The target is a KOW domain-containing protein from eukaryotes.

Target sequence: MSSSLSKDLRAQYRVRAMPIRKDDEVTVVRGAFKGREGKVLTVYRKKYVIHVDKVTRDKASGQTVQVGIHPSNCVISKLYLDKDRKAILARKDRGEKPEKMNVD

Starting minibinder sequence: SEENYSPKQRRLMRLMRAMMAQARAEGSGEAVYRRNRRRLLRLYRRLSKKEQAEIIDVIEDMMPALEADDDDEGGAEAYRVLQLMLDDFLQQ

Here is the predicted structure of the unmutated complex.
């Protein structure tokens, strides 16, 4: 379950897409909520949907509800980074790979 | 109950439910949506703005249960149909 990286992130990491996760920041680029931005709150992997902070709709009742966004409609604009994400990024790097860092 | 909805809303809701059932049975919400999209939008556009807002609320009321139910075979495809409906309806 992956989303494309933003142009800047693709240039920085030389990776086109990443598995989406909680705390990534995304921009919705397609659909009724195009242009909205926010932090990923919840990932429903079996349903291929995410909830994004600040991407909500007001019902006629006045109640605000989270909107289910499909990852294909999103671009990751900021990656949440931990050790595992950095390892994934390094493995997926499409650029010229340096020799293993010399640890003499 | 449906008794609080207009005849036009009920007709649209019947099509929506049929599409969700088809999506579960066929395993592709996108294919079901694609072949029904024109008919679906025609029914939606005939509604008043108030009636349209109520239909969007119906869609939004169904989505949380489908999101949460990991044991619902075909639920992802039914959910996909609802997503595609919502995207189109909100852009009308």
């Amino acid at each position: 379950m992956s989303s494309s990286l933003s142009k800047d992130l693709r240039a920085q990491y030389r990776v086109r897409a990443m598995p989406i996760r909680k705390d990534d920041e995304v921009t919705v680029v397609r659909g009724a909520f195009k242009g909205r931005e926010g932090k990923v709150l919840t990932v429903y992997r079996k349903k291929y949907v995410i909830h994004v902070d600040k991407v909500t709709r007001d019902k006629a009742s006045g109640q605000t509800v989270q909107v289910g966004i499909h990852p294909s409609n999103c671009v990751i604009s900021k990656l949440y980074l931990d050790k595992d994400r950095k390892a994934i990024l390094a493995r997926k790097d499409r650029g010229e790979k340096p020799e293993k860092m010399n640890v003499d | 109950s449906e008794e609080n909805y207009s005849p036009k809303q009920r007709r649209l809701m019947r099509l929506m439910r049929a599409m969700m059932a088809q999506a579960r049975a066929e395993g592709s919400g996108e294919a079901v949506y694609r072949r029904n999209r024109r008919r679906l939008l025609r029914l939606y556009r005939r509604l008043s703005k108030k009636e349209q807002a109520e239909i969007i609320d119906v869609i939004e009321d169904m989505m949380p249960a489908l999101e949460a139910d990991d044991d619902d075979e075909g639920g992802a495809e039914a959910y996909r149909v609802l997503q595609l409906m919502l995207d189109d309806f909100l852009q009308q």

Every structure and every effect on binding described here is a computed prediction, not a measurement.

## Design 1: D57W

The first replacement puts a bulky tryptophan in place of the binder's acidic D57, in helix 3. The starting sequence, which serves as the baseline, cannot be placed reliably on the target, so what D57 touches is unknown.

Predicted binding is weaker. The variant has no dependable position either, leaving no contacts to explain the result, and D57 stays.

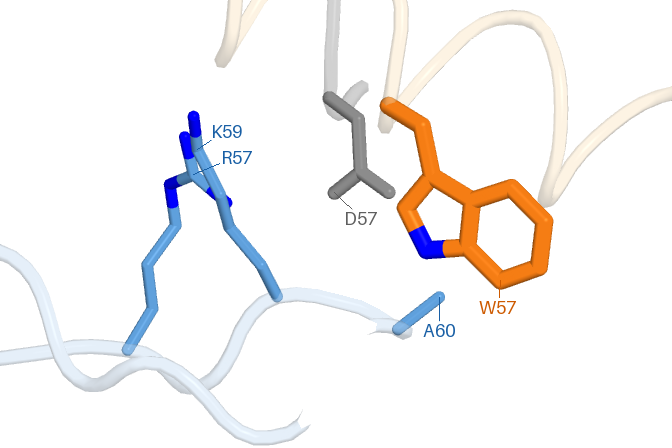
Close-up of D57W, with the old side chain in gray, the new one in orange and target residues R57, K59 and A60 in blue. Throughout, dashed lines are the polar contacts of just the one model drawn; some don't hold up in repeat predictions, and the text doesn't count them.

## Design 2: L66E/Q83F

This design gives the binder a negative charge at L66 in helix 3 and an aromatic ring at Q83 in helix 4. Neither original residue has a known partner on the target.

The pair is predicted to destabilize the complex. The binding mode remains uncertain, and the loss cannot be assigned to either replacement. Both are dropped.

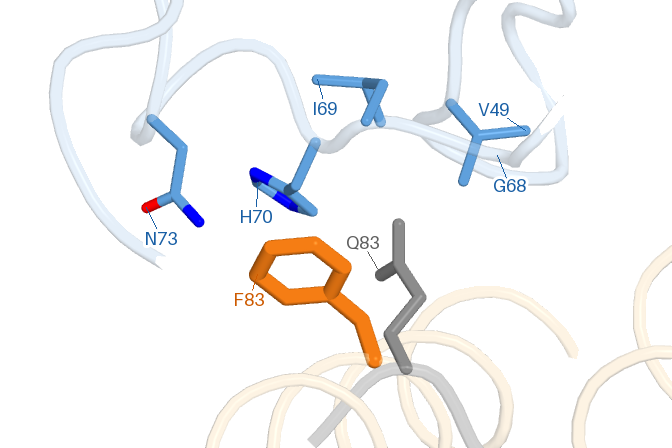
Q83F is shown with target residues V49, G68, I69, H70 and N73.

## Design 3: Q83M

Binder Q83, its contacts still undefined, now changes alone to methionine, which is similar in length but nonpolar.

Predicted binding is essentially unchanged. With no trustworthy arrangement of the two chains, this says little about what the position prefers. The baseline keeps its glutamine.

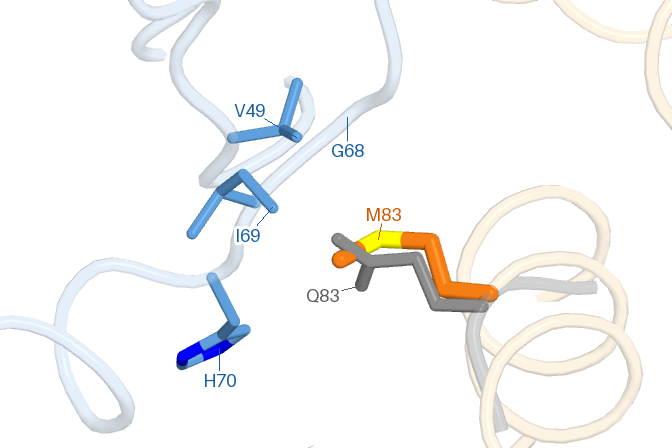
Q83M is shown near target residues V49, G68, I69 and H70.

## Design 4: I56Q/D87F

The binder's hydrophobic I56 in helix 3 becomes a polar glutamine, while its acidic D87 in helix 4 becomes phenylalanine. The baseline offers no reliable contacts for either.

The modelled interaction gets weaker. The binder still finds no definite site, so the cause is unclear, and neither replacement is kept.

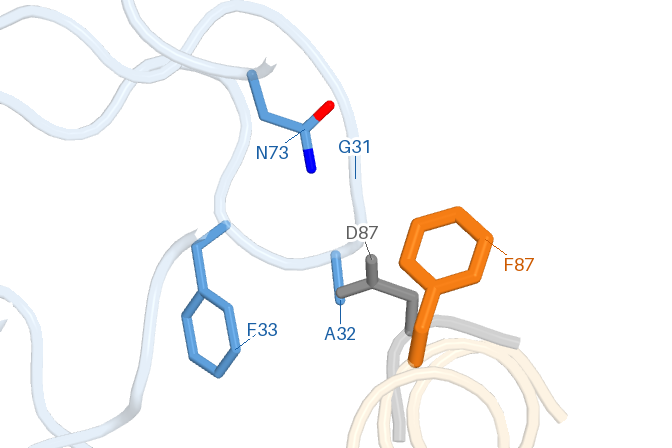
D87F appears alongside target residues G31, A32, F33 and N73.

## Design 5: E67F/R80Q

Two charged binder residues turn neutral: E67 in helix 3 becomes phenylalanine, and R80 in helix 4 becomes glutamine. What they face in the baseline is unresolved.

Together the replacements are predicted to impair binding. The variant's placement is too uncertain to show why, and the baseline stands.

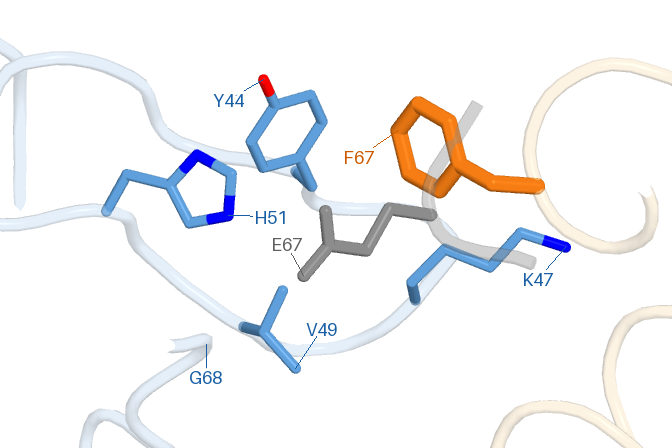
E67F is drawn with target residues Y44, K47, V49, H51 and G68.

## Design 6: Q83N

Asparagine keeps the amide of binder Q83 on a side chain one carbon shorter. As before, no target partner can be assigned to the glutamine.

Predicted binding is weaker, again without a credible binding mode to interpret. The starting sequence remains the baseline.

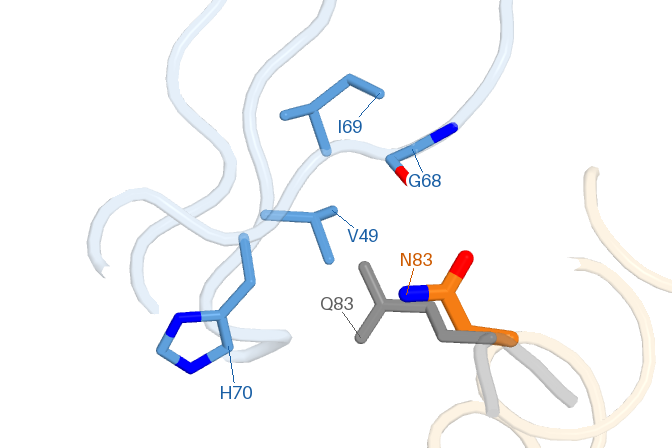
Q83N is shown beside target residues V49, G68, I69 and H70.

## Design 7: M63Q/E77P

Binder M63 in helix 3 becomes a polar glutamine, and E77, near the start of helix 4, becomes proline. Neither old residue has established contacts.

The modelled interaction gets much stronger, and the binder now takes a well-defined position, with helices 3 and 4 against the target. Yet neither Q63 nor P77 makes a steady target contact, so the effect is probably indirect.

Proline restricts the backbone and is often tolerated in the first turn of a helix, where it might help set the start of helix 4. Glutamine might alter how helix 3 packs. Their contributions cannot be separated, and both are carried forward in the new baseline.

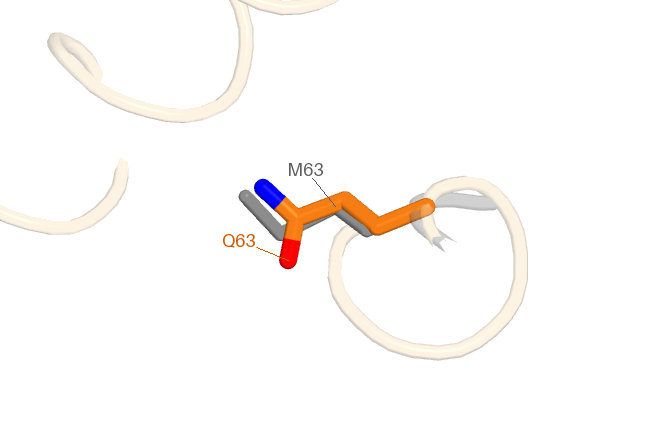
Close-up of M63Q, with no target residue near enough to be drawn.

## Design 8: G29A/Q91L

Alanine replaces binder G29, a helix 2 residue with no persistent target contact. Leucine replaces Q91, which rests against target A32 at the end of helix 4.

This combination is predicted to destabilize the complex severely, and the binder loses its defined position. An added methyl group could disturb the fold around position 29, or leucine could suit the helix end poorly, but this design alone cannot distinguish the two. Design 7 remains the baseline.

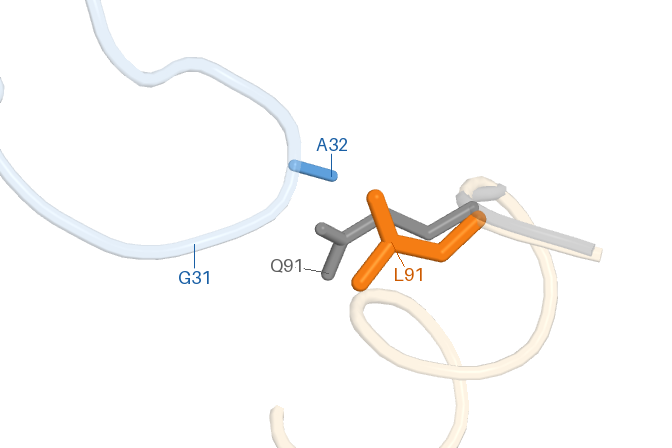
Q91L is shown with target residues G31 and A32, with the variant superimposed on the earlier design's pose.

## Design 9: Q91L

Here the binder's Q91, which lies against target A32, becomes leucine with no accompanying replacement.

Predicted binding is weaker. L91 still touches A32, and binder D72 gains a backbone hydrogen bond to target K47, so the contacts do not explain the decline. A polar side chain may simply suit this probably exposed helix end better. The loss is smaller than in design 8, suggesting that G29A adds harm there. Q91 is retained.

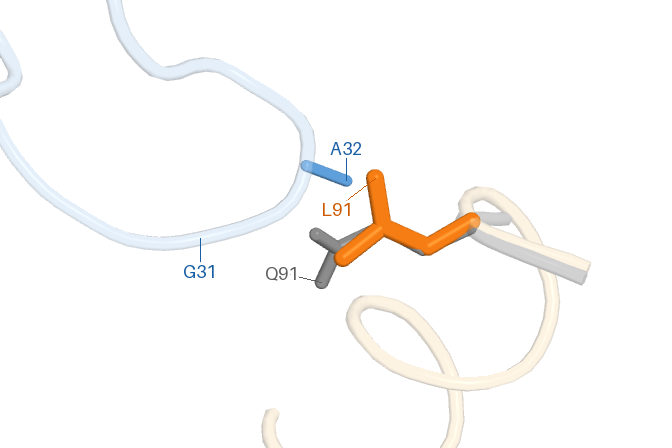
Q91L is drawn next to target residues G31 and A32.

## Design 10: D61P/L90V

Binder D61, in helix 3, forms a salt bridge with target K59 and is changed to proline. L90, in helix 4, nestles against target A32, F33 and R57 and is shortened to valine.

The modelled interaction gets far weaker, and the complex no longer has a reliable geometry. Proline cannot form the salt bridge and may distort the helix, while valine has less reach than leucine and favors helices less. Either could be responsible, and both are discarded.

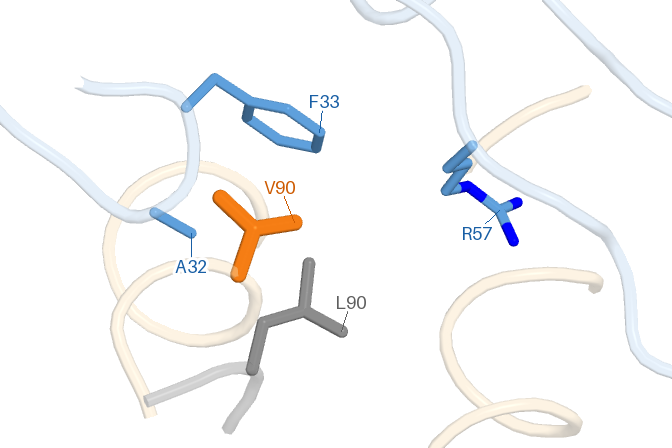
L90V is shown with target residues A32, F33 and R57.

## Design 11: S28D/Q91L

Q91L is now paired with an aspartate at binder S28. In the baseline, this loop serine has no lasting contact with the target, while Q91 touches target A32.

The pair is predicted to impair binding greatly. L91 stays against A32, binder D72 gains a backbone hydrogen bond to target K47, and binder E73 packs against target K46 and forms a salt bridge with it. Added contacts evidently do not guarantee a better prediction.

Since Q91L alone costs less, S28D probably contributes, although D28 has no steady partner on the target. An effect on the binder's own loop is one possibility. The baseline is unchanged.

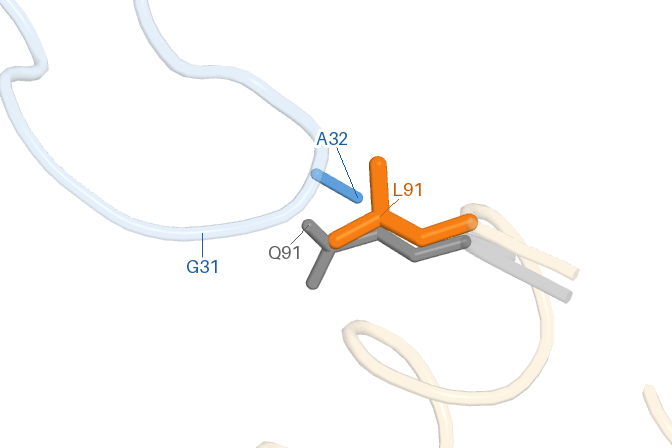
The Q91L replacement of this pair is shown with target residues G31 and A32.

## Design 12: R80H/D87H

Two residues of binder helix 4 become histidine. R80 lies against target H70, while D87 touches target G31 and hydrogen-bonds to the backbone of A32.

Predicted binding is much weaker, and the binder can no longer be placed with confidence. Histidine lacks arginine's reach and is a poor mimic of a compact carboxylate accepting a backbone hydrogen bond. Either mismatch might explain the loss, so R80 and D87 both stay.

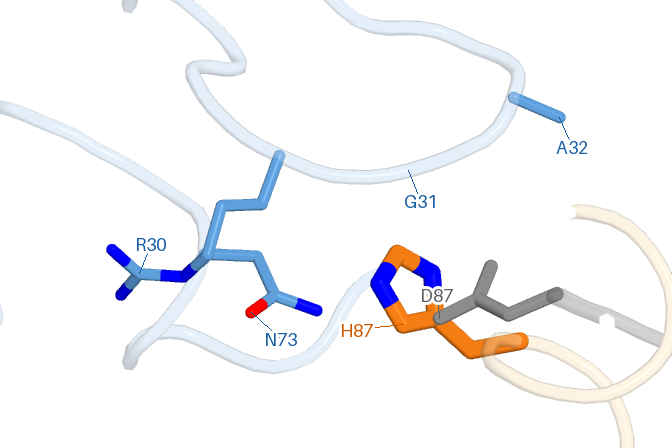
D87H appears with target residues R30, G31, A32 and N73.

## Design 13: Q83M

Methionine is tried again at binder position 83. In the present baseline, Q83 hydrogen-bonds to the backbone of target G68.

The replacement is predicted to destabilize the complex sharply, leaving no clear binding mode. Methionine has no amide with which to make that bond, which is the likely cause. The same replacement is neutral in design 3, plausibly because that baseline has no settled interface to lose. Q83 is kept.

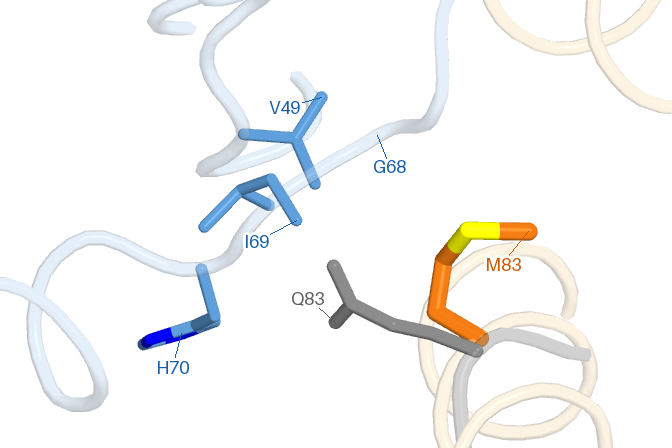
Q83M is drawn among target residues V49, G68, I69 and H70.

## Design 14: E60L

Binder E60, in helix 3, lies against target R57 and forms a salt bridge with it. Leucine replaces this charged side chain with a branched hydrocarbon.

Predicted binding is much stronger. L60 still packs against R57 and also reaches target V65. Nearby, binder D57 gives up its salt bridge to target R57 and gains a hydrogen bond to the backbone of target A60.

The likely reason is that V65 and the aliphatic stem of R57 offer a nonpolar patch for leucine to cover. Exposed salt bridges compete with water and can be worth less than such packing. E60L joins M63Q/E77P in the new baseline.

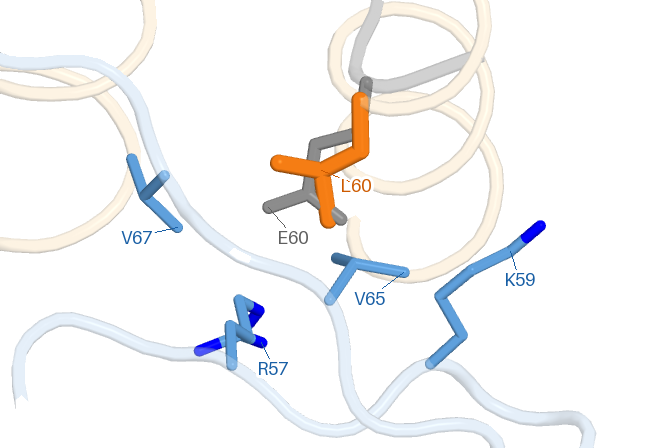
E60L is shown with target residues R57, K59, V65 and V67.

## Design 15: A76V/L90M

Both replacements keep helix 4 positions nonpolar. Binder A76, which touches target K47, grows to valine, and L90, set against target A32, F33 and R57, becomes methionine.

The modelled interaction gets weaker. Both new residues keep the same partners, and binder D72 gains a backbone hydrogen bond to target K47, so the contacts give no clear explanation. Valine's lower helix preference or methionine's flexibility could carry a cost. Neither is adopted.

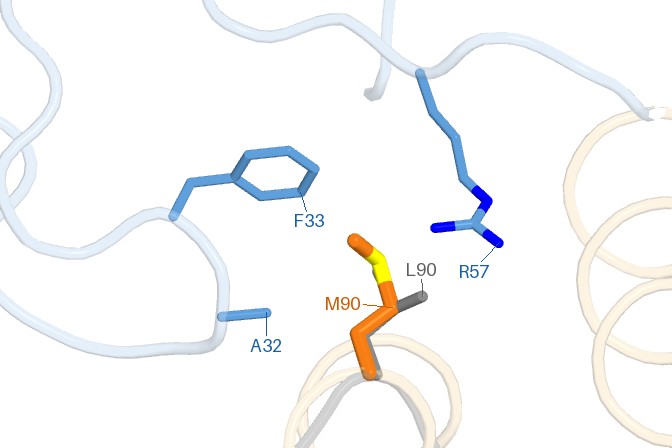
L90M is drawn beside target residues A32, F33 and R57.

## Design 16: A76D

The binder's small A76, in contact with target K47, becomes a negatively charged aspartate.

This is predicted to impair binding severely, and the binder's placement becomes uncertain. A neighboring lysine does not ensure a salt bridge. The site may instead need a small group that fits closely against K47, where a carboxylate would be costly to strip of water. A76 remains.

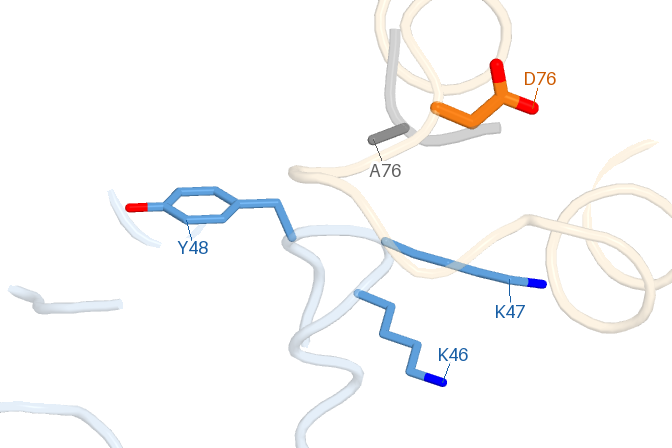
A76D is shown near target residues K46, K47 and Y48.

## Design 17: Q63L/G75Y

Binder Q63 in helix 3, which only grazes target Q66, V67 and G68, becomes leucine. G75 in helix 4, in marginal contact with target K47, becomes tyrosine.

Predicted binding is far weaker. L63 has no steady target contact, and Y75 merely brushes K47. Elsewhere, binder E73, Y79 and Q91 gain packing against target K46, K47 and G31, respectively, while binder L60 loses target V65 and binder D70 loses target K46.

These scattered changes suggest that the binder shifts at the expense of useful packing, though neither replacement can be singled out. Both are dropped.

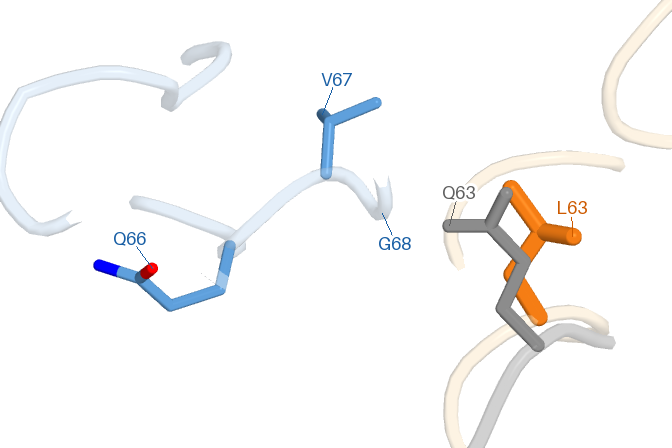
Q63L is drawn with target residues Q66, V67 and G68.

## The resulting binder

The best design overall is design 14, which carries E60L/M63Q/E77P. Its predicted binding is much stronger than that of the starting sequence, and its interface is modelled with confidence.

Final sequence: SEENYSPKQRRLMRLMRAMMAQARAEGSGEAVYRRNRRRLLRLYRRLSKKEQAEIIDVILDMQPALEADDDDEGGAPAYRVLQLMLDDFLQQ

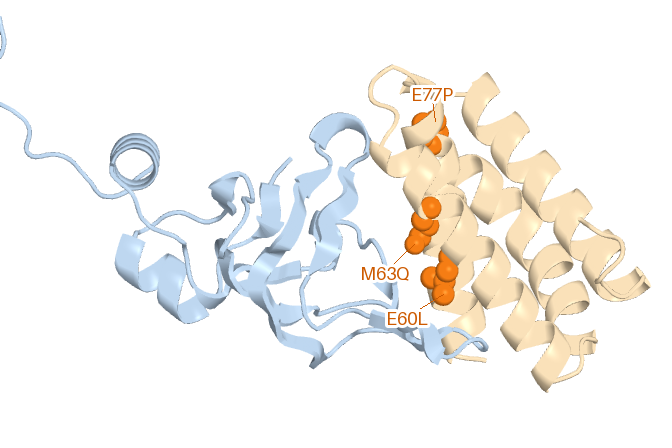
The whole final complex is shown with the target in pale blue, the binder in pale orange and the side chains that differ from the start as orange spheres.

## What this target wants

On binder helix 3, the predictions favor nonpolar packing flanked by acidic residues. I56 and L60 lie against target R57, and L60 extends to V65, with leucine strongly preferred to glutamate. Binder D57 hydrogen-bonds to the backbone of target A60, D61 pairs with target K59, and E67 touches target Y44 and hydrogen-bonds to H51. Around the following loop, binder L66 and D69 make backbone hydrogen bonds to target K47, and D70 rests on target K46.

On helix 4, they favor a small alanine at position 76 against target K47, and glutamine over methionine at 83. Binder Y79 and R80 pack against target V49 and H70, respectively. Near target A32, the favored design has the hydrogen-bonding D87, the hydrophobic L90 and the polar Q91.

The predictions also favor keeping Q63 and P77 together, despite their scant contact with the target. They argue against aspartate at 76, leucine at 91 and probably S28D and G29A. Replacements at D61, R80, D87 and L90 fare poorly but are tested only in pairs, so the individual needs of those positions are less certain.